The surface that the binder covers on its target, a NUDIX hydrolase from Alphaproteobacteria, is made largely of loops and strands, with leucines and prolines lying among charged side chains. An 84-residue minibinder meets it chiefly through three strands and its second helix.

Target sequence: MRPFGLIDALKGAIGPGLSRPAELQVGALCWREKSGRREYLLVNTLNTRRWIVPKGWPMKGRSLAEAASIEAWEEAGVRGRLGEQPIGSYVYDKLTDTGLPVRCEVQVFPIEVSELADSYPEKRRRDRRWVTREEAMKLLGEPDLKRLIATV

Starting binder sequence: GPPHVQRGYFTIDLTNVSLAQAEAGREALRRAFGDDVVVAAVWRRGPRRYRILLALEIEASDEAYAQEFERKKQRAIRIVARAL

Backbone model:
Amino acid sequence: MRPFGLIDALKGAIGPGLSRPAELQVGALCWREKSGRREYLLVNTLNTRRWIVPKGWPMKGRSLAEAASIEAWEEAGVRGRLGEQPIGSYVYDKLTDTGLPVRCEVQVFPIEVSELADSYPEKRRRDRRWVTREEAMKLLGEPDLKRLIATV
Amino acid sequence: GPPHVQRGYFTIDLTNVSLAQAEAGREALRRAFGDDVVVAAVWRRGPRRYRILLALEIEASDEAYAQEFERKKQRAIRIVARAL
Repeated sequence: MRPFGLIDALKGAIGPGLSRPAELQVGALCWREKSGRREYLLVNTLNTRRWIVPKGWPMKGRSLAEAASIEAWEEAGVRGRLGEQPIGSYVYDKLTDTGLPVRCEVQVFPIEVSELADSYPEKRRRDRRWVTREEAMKLLGEPDLKRLIATV
Repeated sequence: GPPHVQRGYFTIDLTNVSLAQAEAGREALRRAFGDDVVVAAVWRRGPRRYRILLALEIEASDEAYAQEFERKKQRAIRIVARAL
């Protein structure tokens, strides 16, 4: 039997080309069914007030899905049923202090929202908003995130 | 500048393997990198196809980071290969 289990690993690995390797983040696609209609919960960024999904950095001792759930709680007051597999990912460029972009890849995990708390850590720093798919397509700025929402 | 802890990640895509083999690869990585592991995940990509994602803390200066990242990635690939 041929030991070819790693051929794709060599082909799928992204080496350090002309730029730094991408940084990993986690995000939460928080959703509900209301009156037969699927809605998504967006939050705005702290500085530019752009609409995004709750997101943040991986956490030691927790799965990527768990980290996404924690970010959804802290940024949007979300509690719900967490999916353990990502539904997809998107990339964006983050400007550093030096002005050079750093590519971030956000692995996105679904949360079926059961409760939206009135008191949560970042309530005073961020707005949150339920949107339809059509509204999300108009509000979100990141093309890959738009594509992901169009498929769910 | 001086060495400091930086975070990096990469994926290893496996074909023609079982879930148990992919999980053995993940477990081998956790053992080998120990406390430097931020997260190690296995995701199903299709029939007999899996992705291992490994995120690590890497201590390096900014100047040495790319070399250390590549060294860690190549070591991880060898570890997974032996675990299959």

All structures and binding effects described here are computed predictions rather than measurements. Each candidate is made from, and compared with, the best design so far, called the parent.

The first candidate, V37→A, shortens a loop valine that only grazes target K60. Binding is predicted to be far worse than the parent's, and no reliable placement emerges. So marginal a contact does not explain the loss; the valine may instead support the binder's own fold.

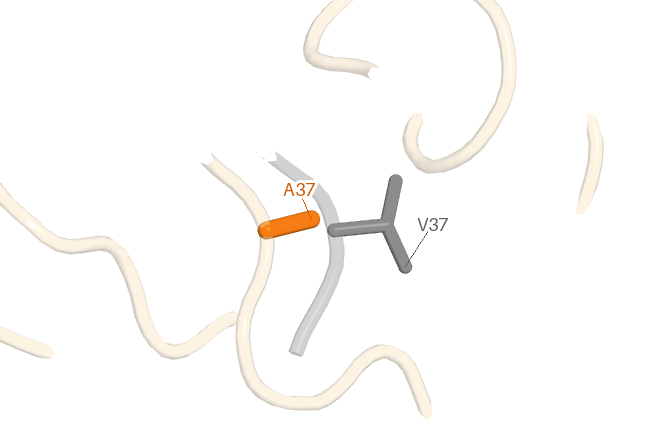
Close-up of V37→A, with the old side chain gray and the new one orange; target residues, otherwise blue, are too distant to be drawn. These views use one predicted model apiece and draw its polar contacts as dashes; the text counts only contacts that most of the models share.

Y9→H/F69→L changes a first-strand tyrosine, which lies against target A22, E23 and L24 and hydrogen-bonds to E105, and a second-helix phenylalanine resting on target P21. Predicted binding improves, and this candidate becomes the parent. In a shifted pose, H9 keeps the E105 bond and adds one to the backbone of target A22, while L69 stays on P21. Binder A66 also reaches P21, and binder R44 gains a backbone hydrogen bond to target Q85. Histidine's ring nitrogens plausibly suit its polar partners, although neither mutation is tested alone.

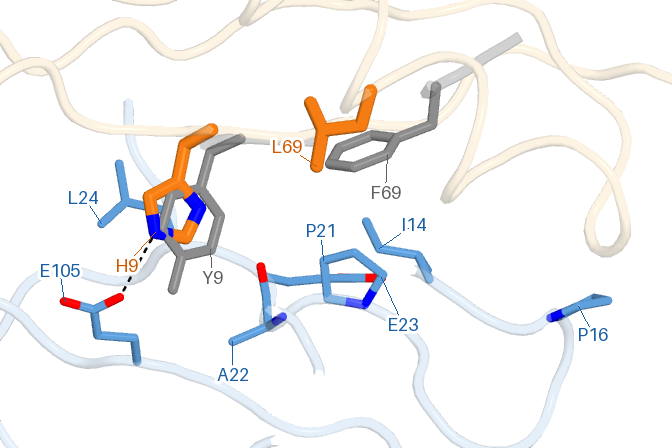
Y9→H/F69→L, with target P21, A22, E23, L24 and E105.

R7→K/V39→A alters a first-strand arginine hydrogen-bonded to the backbone of target P58 and a second-strand valine touching target L64. The candidate is modelled as about level with the parent, which is retained. K7 has no persistent partner, whereas A39 still meets L64, suggesting that neither the arginine's bond nor the valine's full bulk is essential.

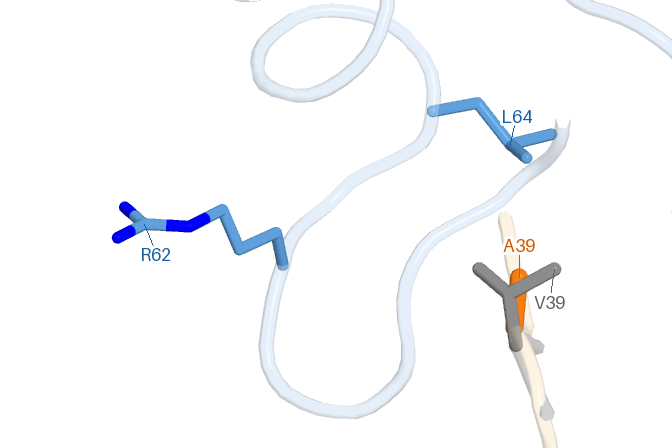
V39→A beside target R62 and L64.

L69→A trims the helical leucine that covers target P21. There is reason to expect much weaker binding, so the leucine stays. A69 makes no lasting contact, the binder moves, and its A66 also leaves P21. A methyl group is probably too short to reach the proline ring.

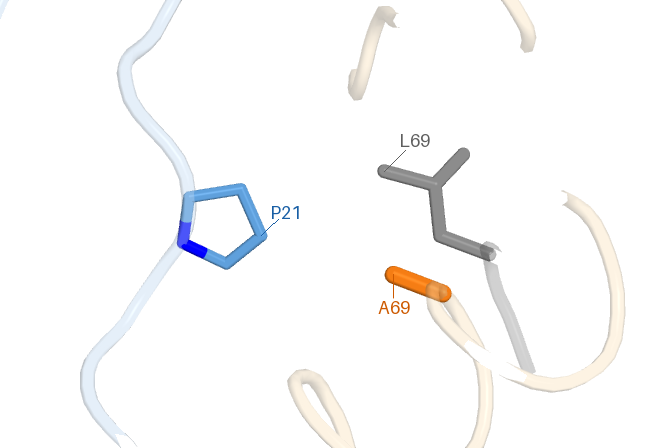
L69→A beside target P21.

E63→L/E70→L replaces two second-helix glutamates, neither in regular contact with the target. Computed binding is far worse than the parent's, and both mutations are discarded. The binder can no longer be placed with confidence. The contacts offer no explanation, though exchanging charges for hydrophobic groups could disturb how the helix sits.

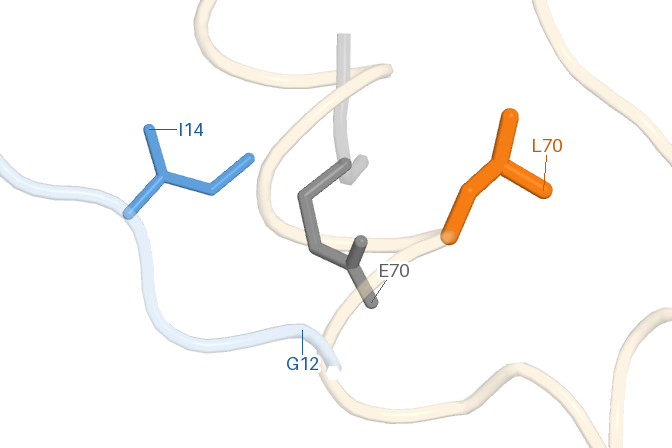
E70→L, laid onto the parent's pose, near target G12 and I14.

Y65→D puts aspartate in place of a second-helix tyrosine lying against target R20 and P21. Predicted binding deteriorates sharply, and the parent stands. D65 only brushes P21, and in the altered pose binder Q6 and R7 lose their hydrogen bonds to target R20 and P58, while H9 parts from target E23. A negative charge near the arginine apparently cannot replace a broad aromatic face.

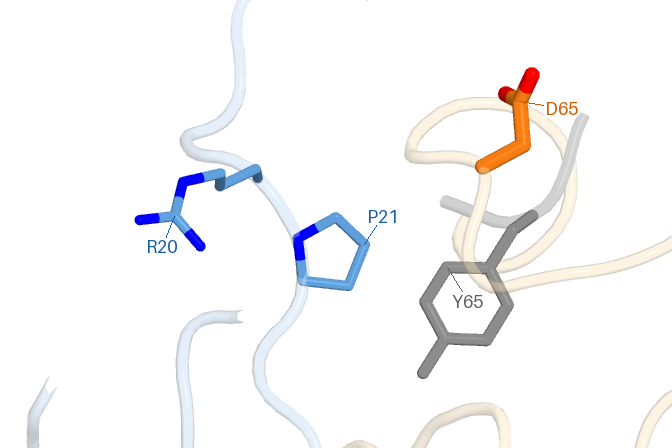
Y65→D with target R20 and P21.

V38→E introduces a charge where a second-strand valine leans on target K60. The candidate is predicted to bind far more loosely and is set aside. Although glutamate could in principle pair with lysine, no dependable bound arrangement appears. The valine probably supplies nonpolar contact with the lysine's hydrocarbon stem, and its branched shape favors a strand.

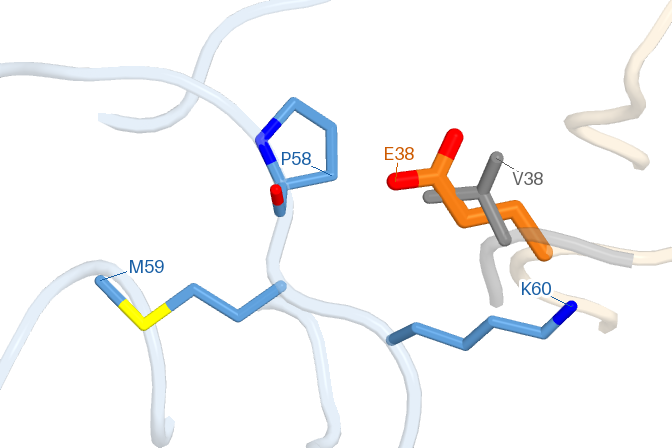
V38→E near target P58, M59 and K60.

D62→T replaces a second-helix aspartate that forms a salt bridge with target R20 in the parent. Much weaker binding is expected, and the aspartate is kept. T62 finds no steady partner, and as the pose moves, binder Q6 and Y65 both lose hold of R20. The salt bridge may therefore position the arginine for its other contacts.

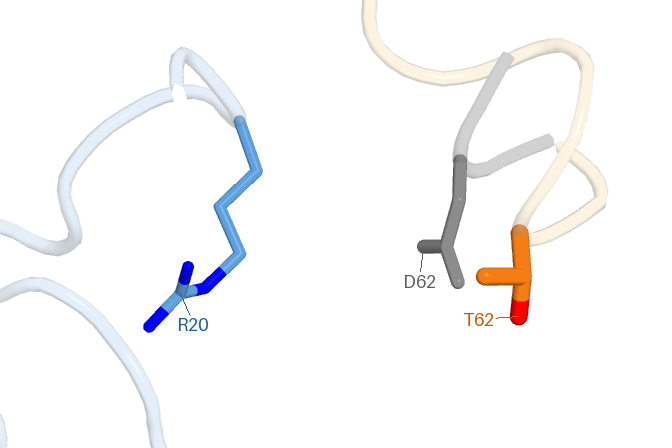
D62→T beside target R20.

H9→W/V39→W enlarges both the histidine bonded to target A22 and E105 and the valine on target L64. Modelled binding is far worse than the parent's, and neither mutation is kept. No credible pose is found. Crowding by the large indole rings is a reasonable inference, but either tryptophan could be responsible.

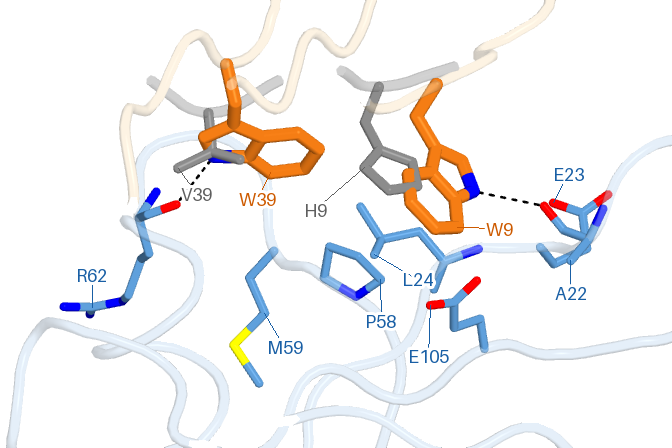
H9→W/V39→W among target A22, E23, L24, P58, R62 and E105.

R7→Y/A66→I changes the arginine bonded to the backbone of target P58 and the helical alanine on target P21. Predicted binding falls steeply, leaving the parent in place. Y7 merely skims target E23, while I66 settles against target I14 and R20. The displaced binder loses the bond from H9 to target E105 and the bridge from D62 to target R20. Isoleucine may wedge the helix out of position, though its effect is not separated from the tyrosine's.

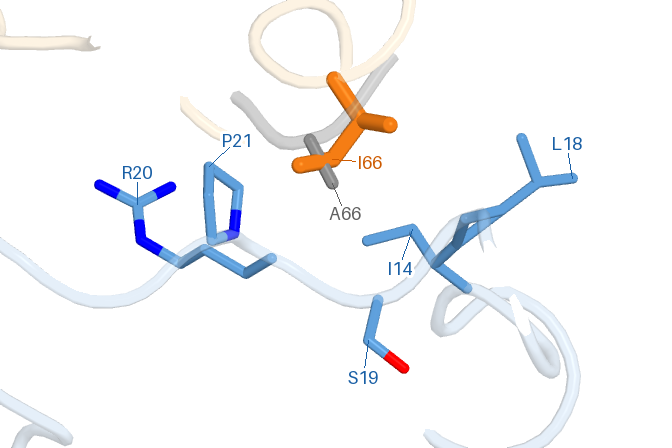
A66→I with target I14, L18, S19, R20 and P21.

Q6→E gives a negative charge to the first-strand residue that hydrogen-bonds to target R20. The prediction is for a looser complex, so the glutamine remains. E6 forms a salt bridge with R20 but lies close to target E23, and binder D62 loses its own bridge to R20. The mutation seems to trade one ion pair for another while adding repulsion.

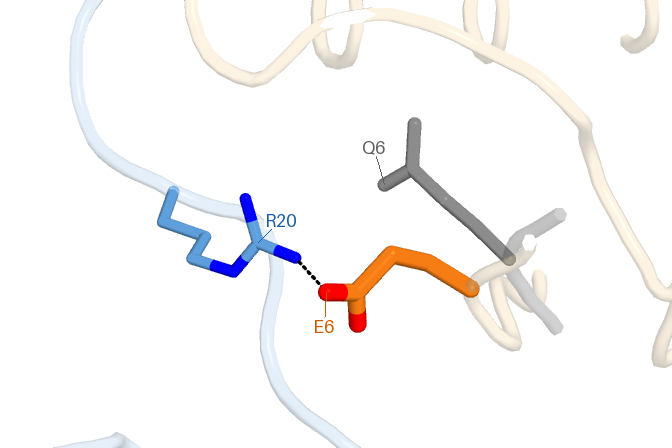
Q6→E beside target R20.

H9→K/L69→F substitutes lysine for the histidine linking target A22 and E105, and returns phenylalanine to the position on target P21. There is reason to expect far weaker binding, and the parent is unchanged. The binder's placement becomes uncertain. Because F69 is accommodated in the starting design, suspicion falls on the flexible, charged lysine, without proof.

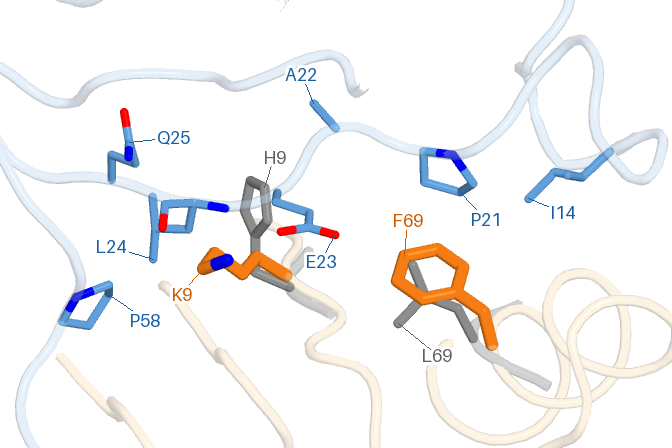
H9→K/L69→F, laid onto the parent's pose, near target P21, A22, E23 and L24.

H9→R/V38→E places arginine at that same histidine site and glutamate at the valine touching target K60. Binding is predicted to be far worse than the parent's, and the pair is dropped. Again no trustworthy pose results. V38→E does this by itself, so little can be concluded about the arginine except that it provides no rescue.

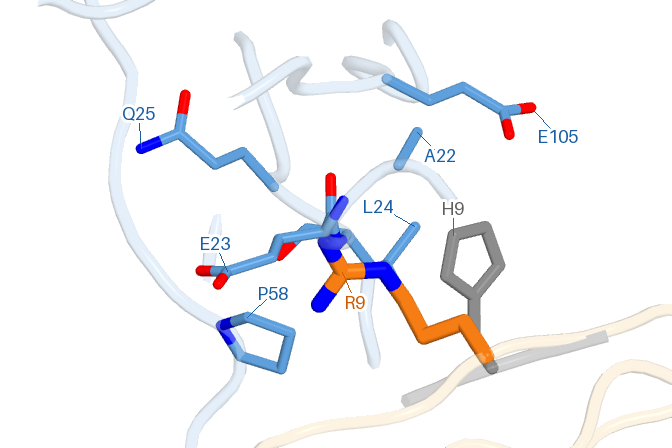
H9→R, laid onto the parent's pose, near target A22, E23, L24 and E105.

Y65→F removes the hydroxyl from the ring lying against target R20 and P21. Computed binding improves, making this candidate the parent. The pose adjusts, with F65 on P21 and binder H9 no longer against target E23. Taken with the aspartate result, this suggests that the ring is the useful part and that the site prefers it without a polar tip.

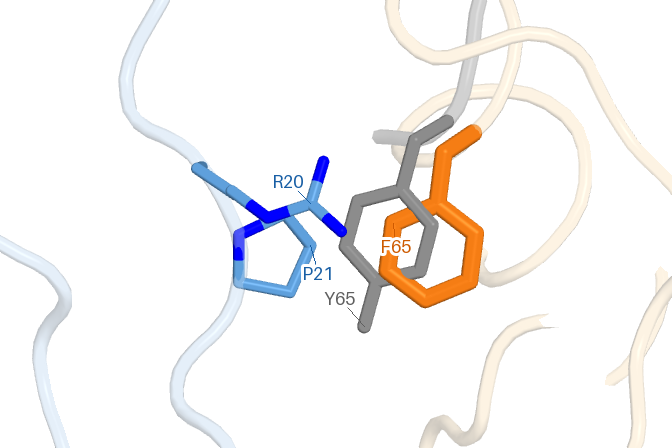
Y65→F with target R20 and P21.

H9→F/W43→Y exchanges the histidine bonded to target A22 and E105 and a second-strand tryptophan spanning target L64, Q85, P86 and Q107. Predicted affinity is on par with that of the parent, which is retained. F9 lacks the hydrogen bonds but contacts target A22, E23, L24 and E105, and Y43 meets target P86 and F109. Binder L53 moves from target L24 to Q107. Both sites seem to accept other rings, although opposing effects could be cancelling.

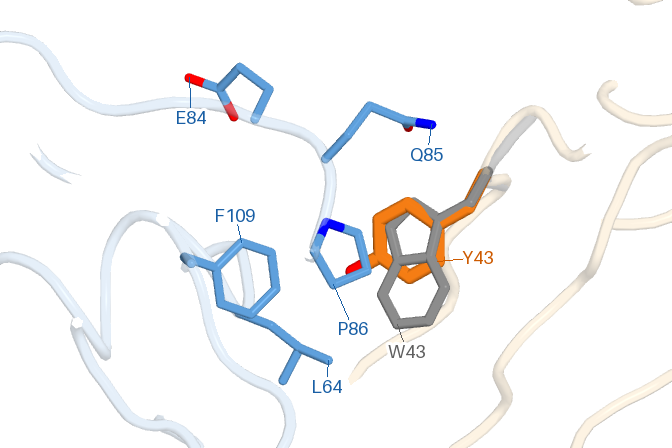
W43→Y, with the parent laid onto the new pose, near target L64, Q85, P86 and F109.

A55→L/L69→H extends a third-strand alanine that scarcely reaches target L24 and replaces the leucine on target P21. Stronger binding is expected, and both mutations are carried forward. L55 nestles against target L24 and P58, H69 maintains the P21 contact, and a change of pose takes binder A66 from target P21 to L18. Filling a hydrophobic gap with leucine is a plausible cause, but the histidine may contribute too.

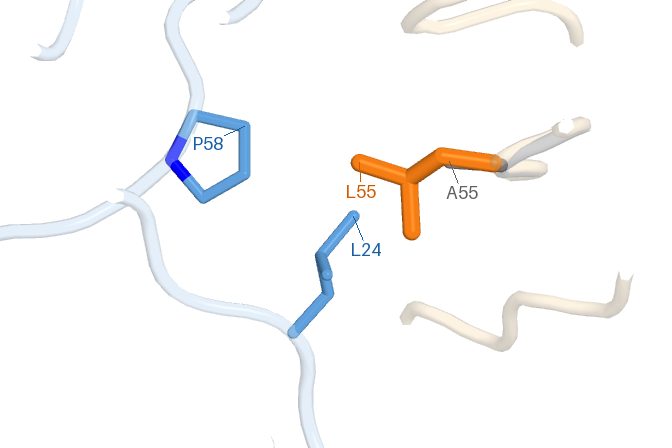
A55→L, with the previous parent laid onto the new pose, beside target L24 and P58.

R7→K/D13→M alters the arginine bonded to the backbone of target P58 and a first-strand aspartate with no stable contact in this parent. Predicted binding is worse, and the candidate is not adopted. K7 loses the bond, while M13 lies against target I7 and forms a backbone-to-backbone hydrogen bond with it. The earlier tolerance of R7→K hints that methionine is the liability despite its new contacts, but that result involves a different parent and partner mutation.

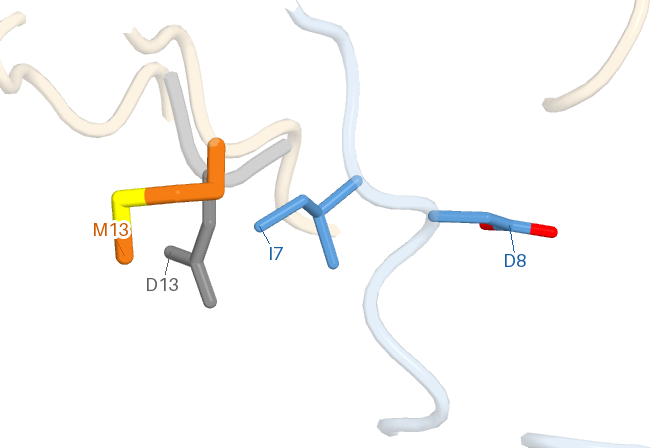
D13→M near target I7 and D8.

The best design overall carries Y9→H/A55→L/Y65→F/F69→H relative to the start. It is predicted to bind far better than the starting design, and its interface is modelled with confidence.

Final binder sequence: GPPHVQRGHFTIDLTNVSLAQAEAGREALRRAFGDDVVVAAVWRRGPRRYRILLLLEIEASDEAFAQEHERKKQRAIRIVARAL

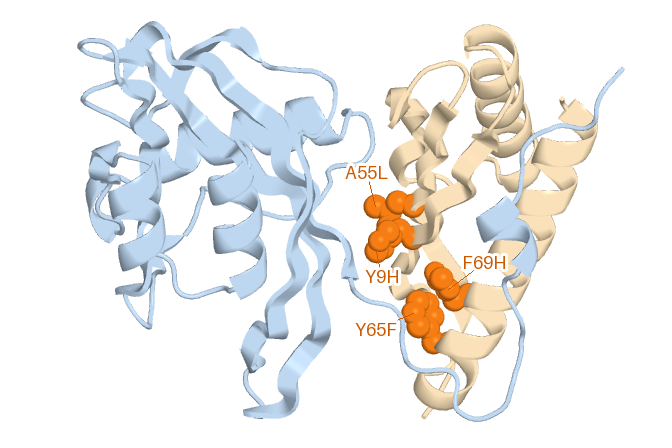
The final complex, with the target pale blue, the binder pale orange and the side chains that differ from the start as orange spheres.

The predictions favor a binder whose second helix covers target R20 and P21. Binder position 65 does best with a nonpolar aromatic ring, and position 69 needs enough bulk to reach the proline, as leucine and histidine do. Around the arginine, the preferred combination is neutral Q6 with acidic D62, although the D62 salt bridge is not among the final design's contacts.

On the binder's sheet, position 9 suits a single ring, with histidine able to bond to both target A22 and E105. Hydrophobic side chains at binder positions 39, 53 and 55 cover target L24, P58 and L64, and an aromatic residue at 43 lies on target P86. Binder D35, V38 and E57 surround target K60 with a backbone hydrogen bond, nonpolar contact and a salt bridge, respectively.

The predictions argue against acidic residues at binder positions 6, 38 and 65, alanine at 37 or 69, and threonine at 62. With less certainty, because the mutations come in pairs, they also disfavor lysine at 9, tryptophans at 9 and 39, tyrosine at 7 with isoleucine at 66, methionine at 13, and leucines in place of the helical glutamates at 63 and 70.